The target was a DUF2750 domain-containing protein from Gammaproteobacteria.

Target sequence: MPYVMNEKQFESVQSLDSNARFQHFVSKIADWEQLWTVKNDEGWLVPVAPEGFEYFPVWPHPEYAQKITDLNFPGHKAEEISLQEFLSHWLPLLQYDDVKVAVFPNREWTFWCIEADDLMAELVEEMRQYE

Starting binder sequence: SEEEALEEALARLDYILARYRSAVEKLSEEDREEFEALVEEAREAIRNAPAEDKRKVVKEYKRLMGKLLAERLGMVPPYLNQ

Predicted starting complex, target first:
């Protein structure tokens, strides 16, 4: 179950700059142990940036994932990833495949871009603060 | 070993090409020829690079291939099938 979010909270966080959205993402997924990306019948969305790198977009809530992707890459559906699965499967896979993580794209499709291994380190440190 | 590093790098390139096949099929004939020329350049660069650098060369050419696809096709969504 995603955390409860109303329209005002959606707009407020969506409007933050990319670093602030990144910090929000890290905090939320460490607390709620869940995150979302998007997929369709071809698989999980991994776009290629104009600079040539591949990236995997992630959000802390399905409403962000669904509504923002509807604007930028229509035809996808938000899909939950547990934090455990993210740490044990996804981040290692993304790093091995040289796919960056695009943390919390906004409506204009701006995001904090980070290596999977570096995101792993950020999450492990955040999780220690909840012990 | 040089042979192990070469085999690994070429296999990684083949994996990238397999993932990009759907996008490559959408290119015009001229752009597809340009892409294929880049692939052959990548293979040659991988063969010639020192063993410790071959993986970096694969990454560099992956970026060039991605840039070409993005420039010619706009949104290029290679997907992961996990």
């Amino acid at each position: 179950m995603p955390y409860v979010m109303n329209e005002k909270q959606f707009e407020s966080v969506q409007s933050l700059d990319s670093n602030a959205r990144f910090q929000h993402f890290v905090s939320k997924i460490a607390d709620w142990e869940q995150l979302w990306t998007v997929k369709n019948d071809e698989g999980w969305l991994v776009p290629v940036a104009p600079e040539g790198f591949e990236y995997f977009p992630v959000w802390p809530h399905p409403e962000y994932a669904q509504k923002i992707t509807d604007l930028n890459f229509p035809g996808h559906k938000a899909e939950e990833i547990s934090l455990q699965e993210f740490l044990s499967h996804w981040l290692p896979l993304l790093q091995y495949d040289d796919v960056k993580v695009a943390v919390f794209p906004n409506r204009e499709w701006t995001f904090w871009c980070i290596e999977a291994d570096d995101l792993m380190a950020e999450l492990v440190e955040e999780m220690r603060q909840y012990e | 070993s040089e042979e192990e590093a070469l085999e690994e790098a070429l296999a990684r390139l083949d994996y990238i090409l397999a993932r990009y096949r759907s996008a490559v099929e959408k290119l015009s004939e001229e752009d597809r020829e340009e892409f294929e020329a880049l692939v052959e350049e990548a293979r040659e660069a991988i063969r010639n690079a020192p063993a410790e650098d071959k993986r970096k060369v694969v990454k560099e050419y992956k970026r060039l291939m991605g840039k070409l696809l993005a420039e010619r096709l706009g949104m290029v969504p290679p997907y992961l099938n996990q």

All structures and outcomes below were predicted computationally, and none was tested by experiment.

## Round 1

Next to the starting design, the P77→A + P78→F variant was predicted to bind better. In the binder's strand, position 77 moved its contact from target L45 to P47, while F78 kept the backbone hydrogen bonding to V46 and the packing against V48. Elsewhere, binder Y20 gained a hydrogen bond to target E54, and binder Q82 reached target W90. Removing prolines, which lack a backbone NH, may have suited strand pairing. Both mutations were carried forward.

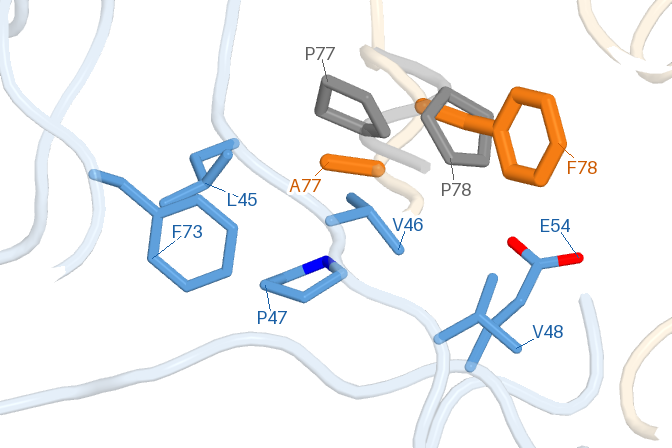
P77→A + P78→F near target L45, V46, P47 and V48, with old side chains gray, new ones orange and target residues blue. Only one of the repeated predictions is pictured each time, with dashes for its possible hydrogen bonds; the text follows the consensus of the predictions, so the two can differ.

## Round 2

Versus the running best, K62→E + M75→D was probably a far weaker binder, and no reliable pose emerged. K62, in the binder's third helix, had formed salt bridges with target E54 and D98 and hydrogen bonds to the backbone of D97 and D98. Glutamate would likely be repelled there. The loop mutation also put a charge where methionine had lain against target F73.

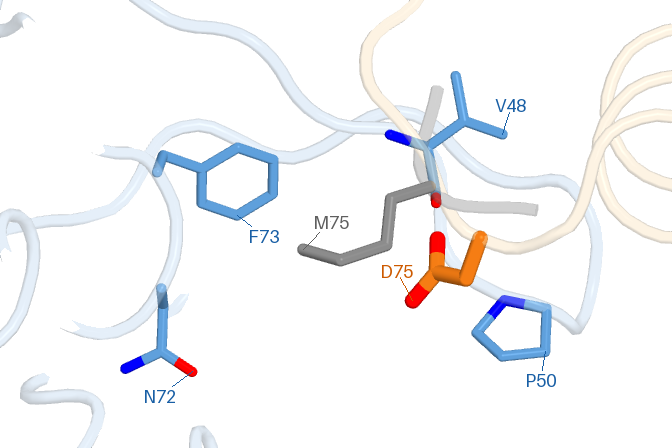
M75→D, overlaid on the earlier pose, near target P50, N72 and F73.

## Round 3

Introduced into the binder, R19→Q + K62→L severely compromised predicted affinity. The model again could not place the binder with confidence. R19, in the first helix, and K62 had both paired with target E54, so the loss of their positive charges was a plausible cause.

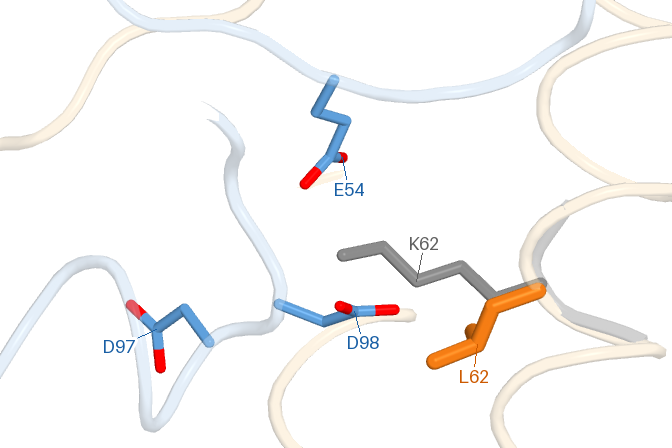
K62→L near target E54, D97 and D98.

## Round 4

With Y20→L + K67→E, the binder was predicted to bind far worse. Y20 had rested against target E54 and hydrogen-bonded to it, whereas leucine made no lasting contact. In the third helix, K67 had lain against target E51, but glutamate only grazed P50, E51 and G52. The lost hydrogen bond, the new charge beside E51 or both could have been responsible.

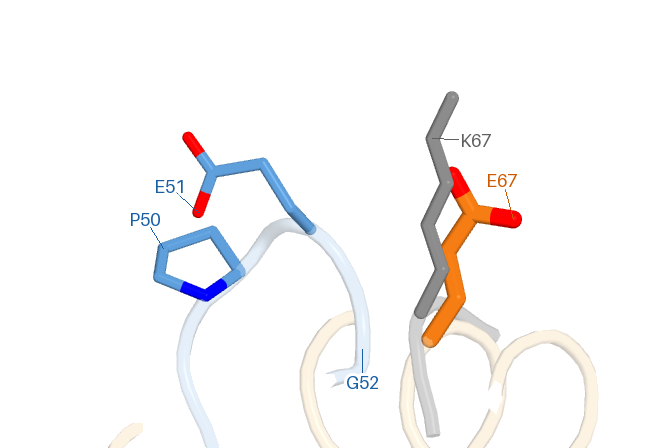
K67→E near target P50, E51 and G52.

## Round 5

Following A77→V + Y79→E, predicted affinity decreased relative to the running best. V77 traded target P47 for L45 and F73. Y79 had hydrogen-bonded to target N40 and H76 and covered N40 and E42 through L45, while glutamate touched only E42 and G43, suggesting a poor substitute for the ring. Binder K62 also lost its bond to the target's D97 backbone.

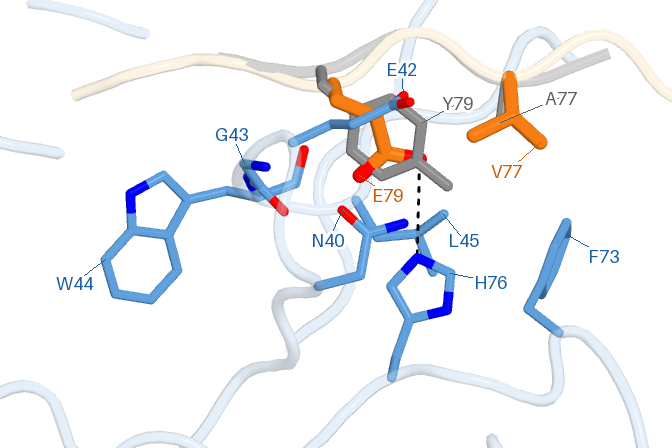
A77→V + Y79→E near target N40, E42, L45, F73 and H76.

## Round 6

Next to the running best, M75→N + Y79→L was predicted to bind worse. N75 stayed against target F73, but L79 retained only E42 and G43, implying that hydrophobic bulk could not replace a polar ring. A salt bridge between binder K59 and target D98 also disappeared.

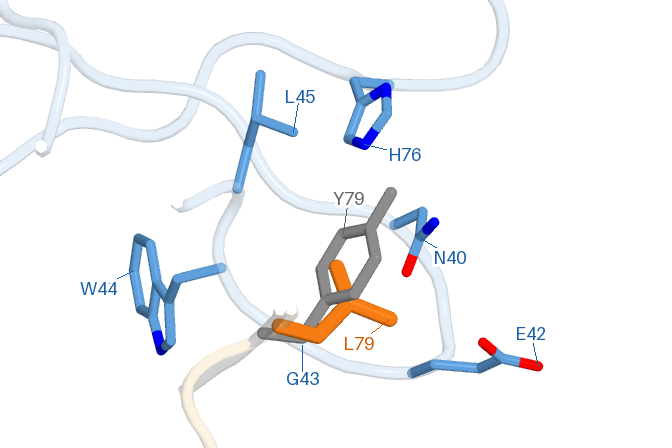
Y79→L near target N40, E42, G43 and H76.

## Round 7

Versus the running best, K62→P + Y79→N was probably a much weaker binder. Proline gave up the lysine's polar network, only brushed target G52 and may have distorted the helix. N79 kept hydrogen bonds to target N40 and H76 and added one to the G43 backbone, but no longer reached W44 or L45. Binder R19 gained a salt bridge with target D97, while binder K59 lost its bridge to D98 and binder L80 left V46.

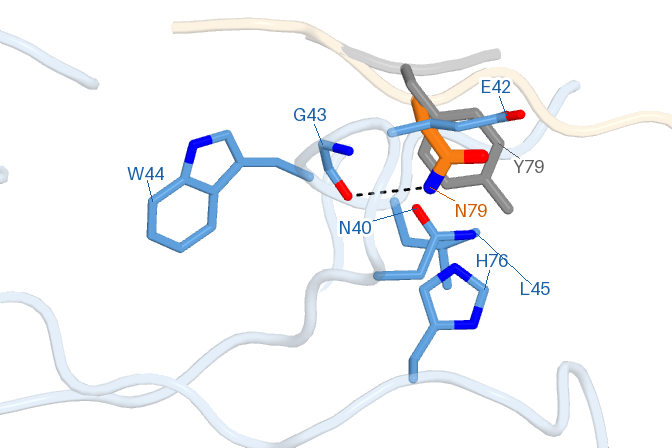
Y79→N near target N40, G43, W44, L45 and H76.

## Round 8

Introduced into the third helix, R55→L + R63→H roughly conserved predicted affinity. Neither residue at position 55 held a stable contact. H63 exchanged packing against target G52 for F53 and hydrogen-bonded to D98. Neither arginine appeared essential, but the running best was retained.

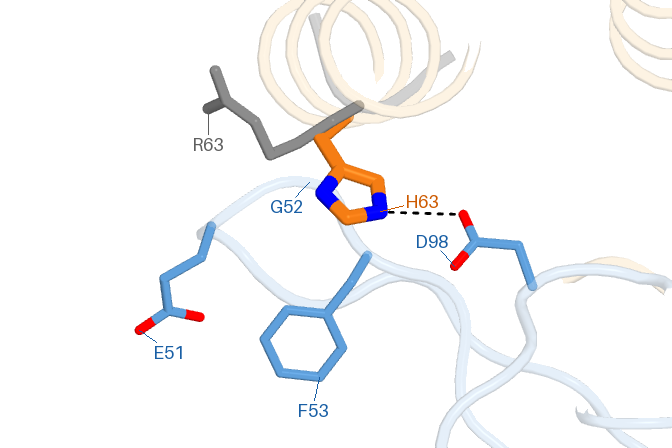
R63→H near target G52, F53 and D98.

## Round 9

With F78→Y + L80→A, the binder ended up binding far worse in the prediction. Y78 abandoned target V46 and V48 for the site around N40 and H76 that binder Y79 had occupied. A80 lost the leucine's backbone pairing with target W44 and its packing against W44 and V46. Binder M75 left target F73 to pair with V48, and binder K62 lost bonds to D97 and D98. The strand appeared to have slipped out of register, perhaps for want of its leucine anchor.

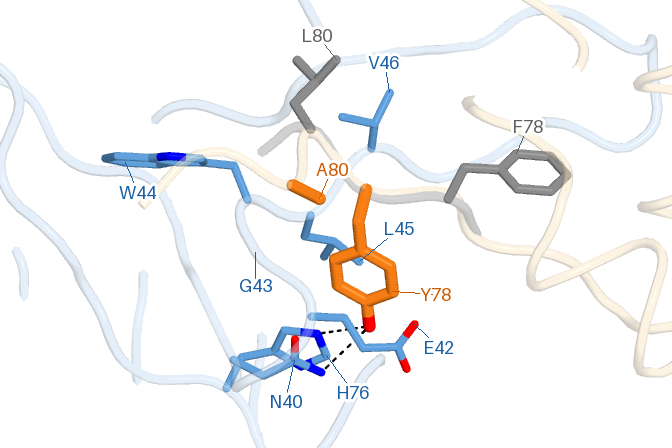
F78→Y + L80→A near target N40, W44, V46 and H76.

## Round 10

Following R55→K + K62→Y, predicted affinity fell sharply from the running best, and the pose was uncertain. Position 55 had no stable contact and had tolerated leucine, so the likelier cause was a bulky, uncharged tyrosine facing target E54, D97 and D98.

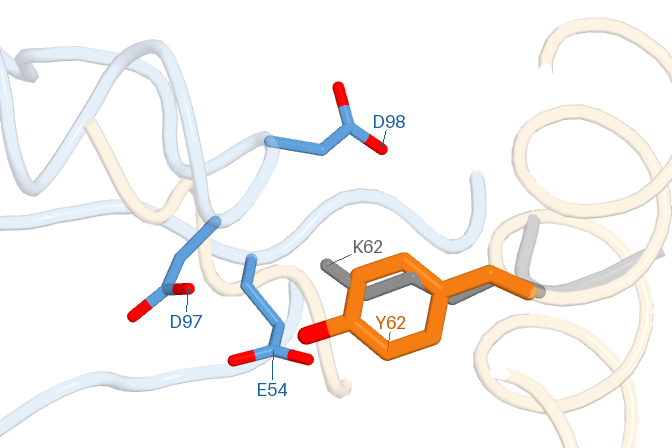
K62→Y, overlaid on the earlier pose, near target E54, D97 and D98.

## Round 11

Next to the running best, K62→R + A77→G was predicted to bind worse. Arginine preserved the lysine's salt bridges and hydrogen bonds, though not its packing against target E54. G77 only skimmed the target around P47 and may have loosened the strand. Binder M75 and F78 gained contacts with target W109 and E54, respectively. The cost could not be assigned to either mutation.

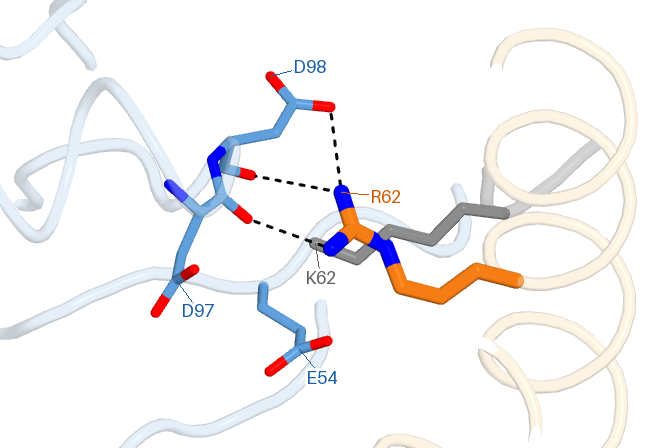
K62→R near target E54, D97 and D98.

## Round 12

Versus the running best, K62→L + R63→K was probably a far weaker binder. K63 lay against target G52 as arginine had, but L62 lost the entire network with E54, D97 and D98. This pointed to position 62, where a neighbouring lysine and a new bridge from binder R19 to target D97 apparently could not compensate.

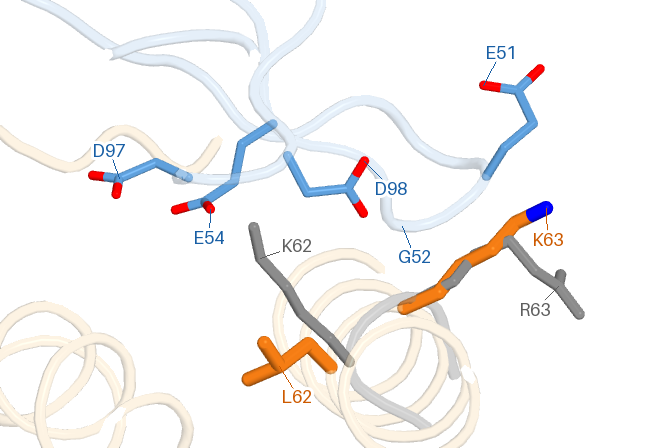
K62→L + R63→K near target G52, E54, D97 and D98.

## Round 13

Introduced into the binder, A70→H + Y79→H improved predicted affinity. In the third helix, H70 packed against target A49 and P50, which alanine had scarcely reached. H79 kept the tyrosine's contacts and added a hydrogen bond to target E42, consistent with a site that suits a polar ring. Binder Q82 also gained a hydrogen bond to target H89. Both mutations entered the running best, with their separate contributions unresolved.

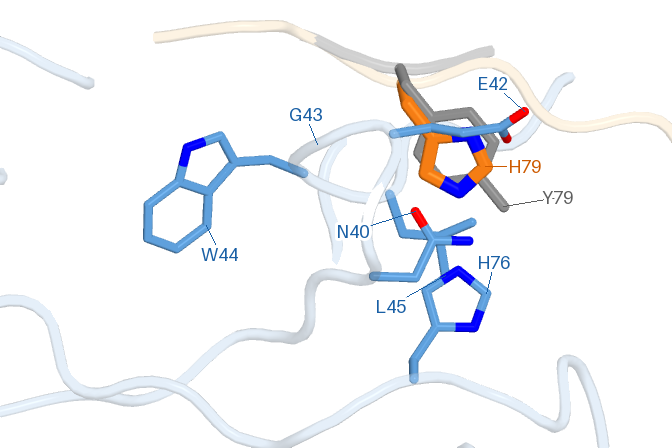
Y79→H near target N40, E42, W44, L45 and H76.

## Round 14

With R63→M + V76→D, the binder was expected to bind far worse. M63 kept target G52 but lost E51. In the binder's loop, D76 retained backbone pairing with target V48 but shifted its packing from V48 to F73, a hydrophobic setting likely to disfavor a charge. Binder Y15 gained packing against target D97, but binder K62, M75 and Q82 lost contacts with D97, F73 and H89, respectively.

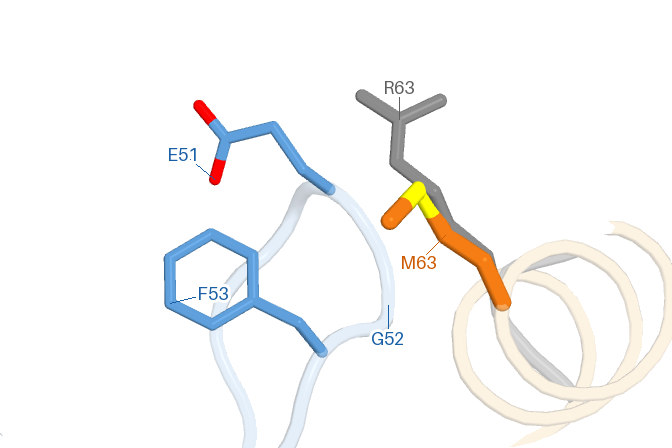
R63→M near target E51, G52 and F53.

## Round 15

Following Y15→A + L64→R, predicted affinity stayed near that of the running best. The first helix lost the hydrogen bond from Y15 to target D97, and position 64 had no persistent contact before or after. That bond seemed dispensable, although new packing of binder F78 against target V46 and E54 may have offset its loss. Neither mutation was kept.

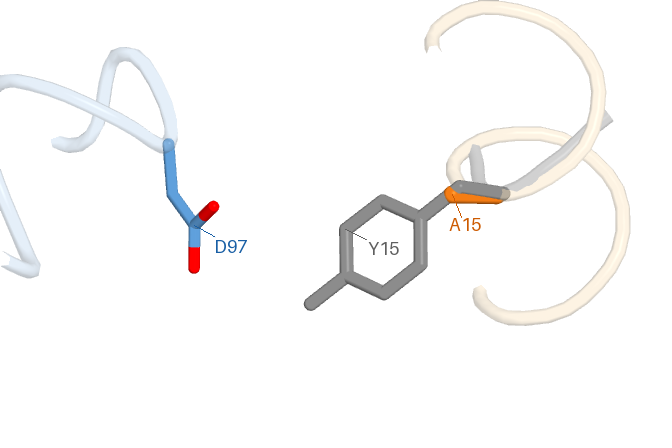
Y15→A near target D97.

## Round 16

Next to the running best, R21→K + G66→L was predicted to bind about equally well. Position 21 stayed out of steady contact. In the third helix, L66 packed against target V48 and G52 through E54, where glycine had made only glancing contact, and binder K67 met target E51. The added packing brought no clear benefit, and the running best stood.

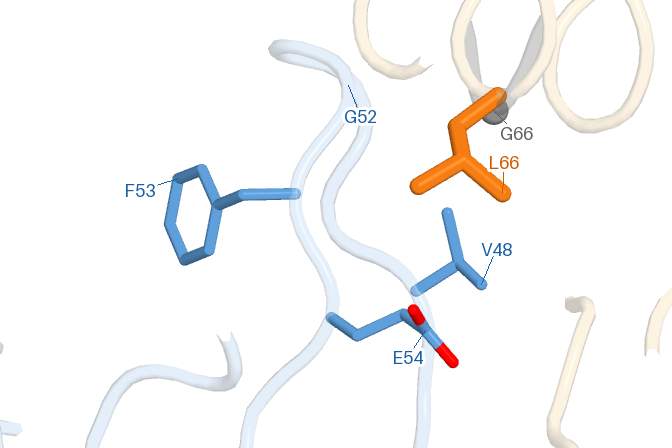
G66→L near target V48, G52, F53 and E54.

## Round 17

Versus the running best, Y20→R + H70→Y was probably a much weaker binder. R20 replaced the tyrosine's hydrogen bond and packing at target E54 with a salt bridge. Y70 lay against target A49 and P50 as histidine had, and binder F78 gained contact with E54. These contacts did not explain so large a drop, although both variants lacking Y20 fared badly.

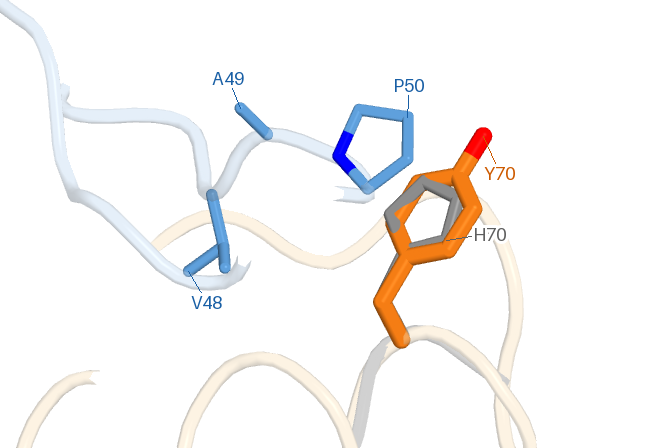
H70→Y near target V48, A49 and P50.

## Final design and target preferences

The best design came from round 13 and carried A70→H + P77→A + P78→F + Y79→H. It had a confidently modelled interface and was predicted to bind far better than the starting design.

Final binder sequence: SEEEALEEALARLDYILARYRSAVEKLSEEDREEFEALVEEAREAIRNAPAEDKRKVVKEYKRLMGKLLHERLGMVAFHLNQ

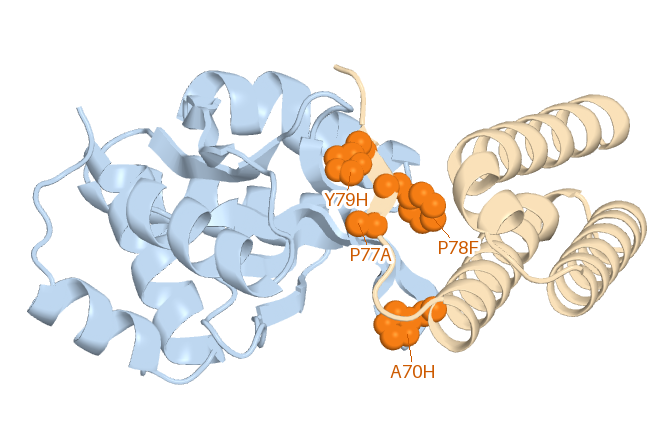
The final complex, with the target pale blue, the binder pale orange and side chains that differ from the start as orange spheres.

The predictions favored a binder that engaged both the target's acidic patch and its exposed strand. At target E54, D97 and D98, they favored lysine at binder position 62, supported by R19 and Y20. Arginine at 62 kept the polar bonds, but every variant with a neutral or acidic residue there was far worse.

Along target W44 to V48, they favored backbone pairing through binder V76, F78 and L80, with hydrophobic side chains at those positions and alanine at 77. Position 79 suited a hydrogen-bonding ring, histidine or tyrosine, facing target N40 and H76. The best design also placed H70 against target A49 and P50. Binder positions 15, 21, 55, 64 and 66 appeared tolerant.

Because mutations came in pairs, individual effects remained inferences. On that basis, the predictions argued against removing the charge at 62, replacing Y20, shortening L80, or placing acidic residues at 67, 75, 76 or 79.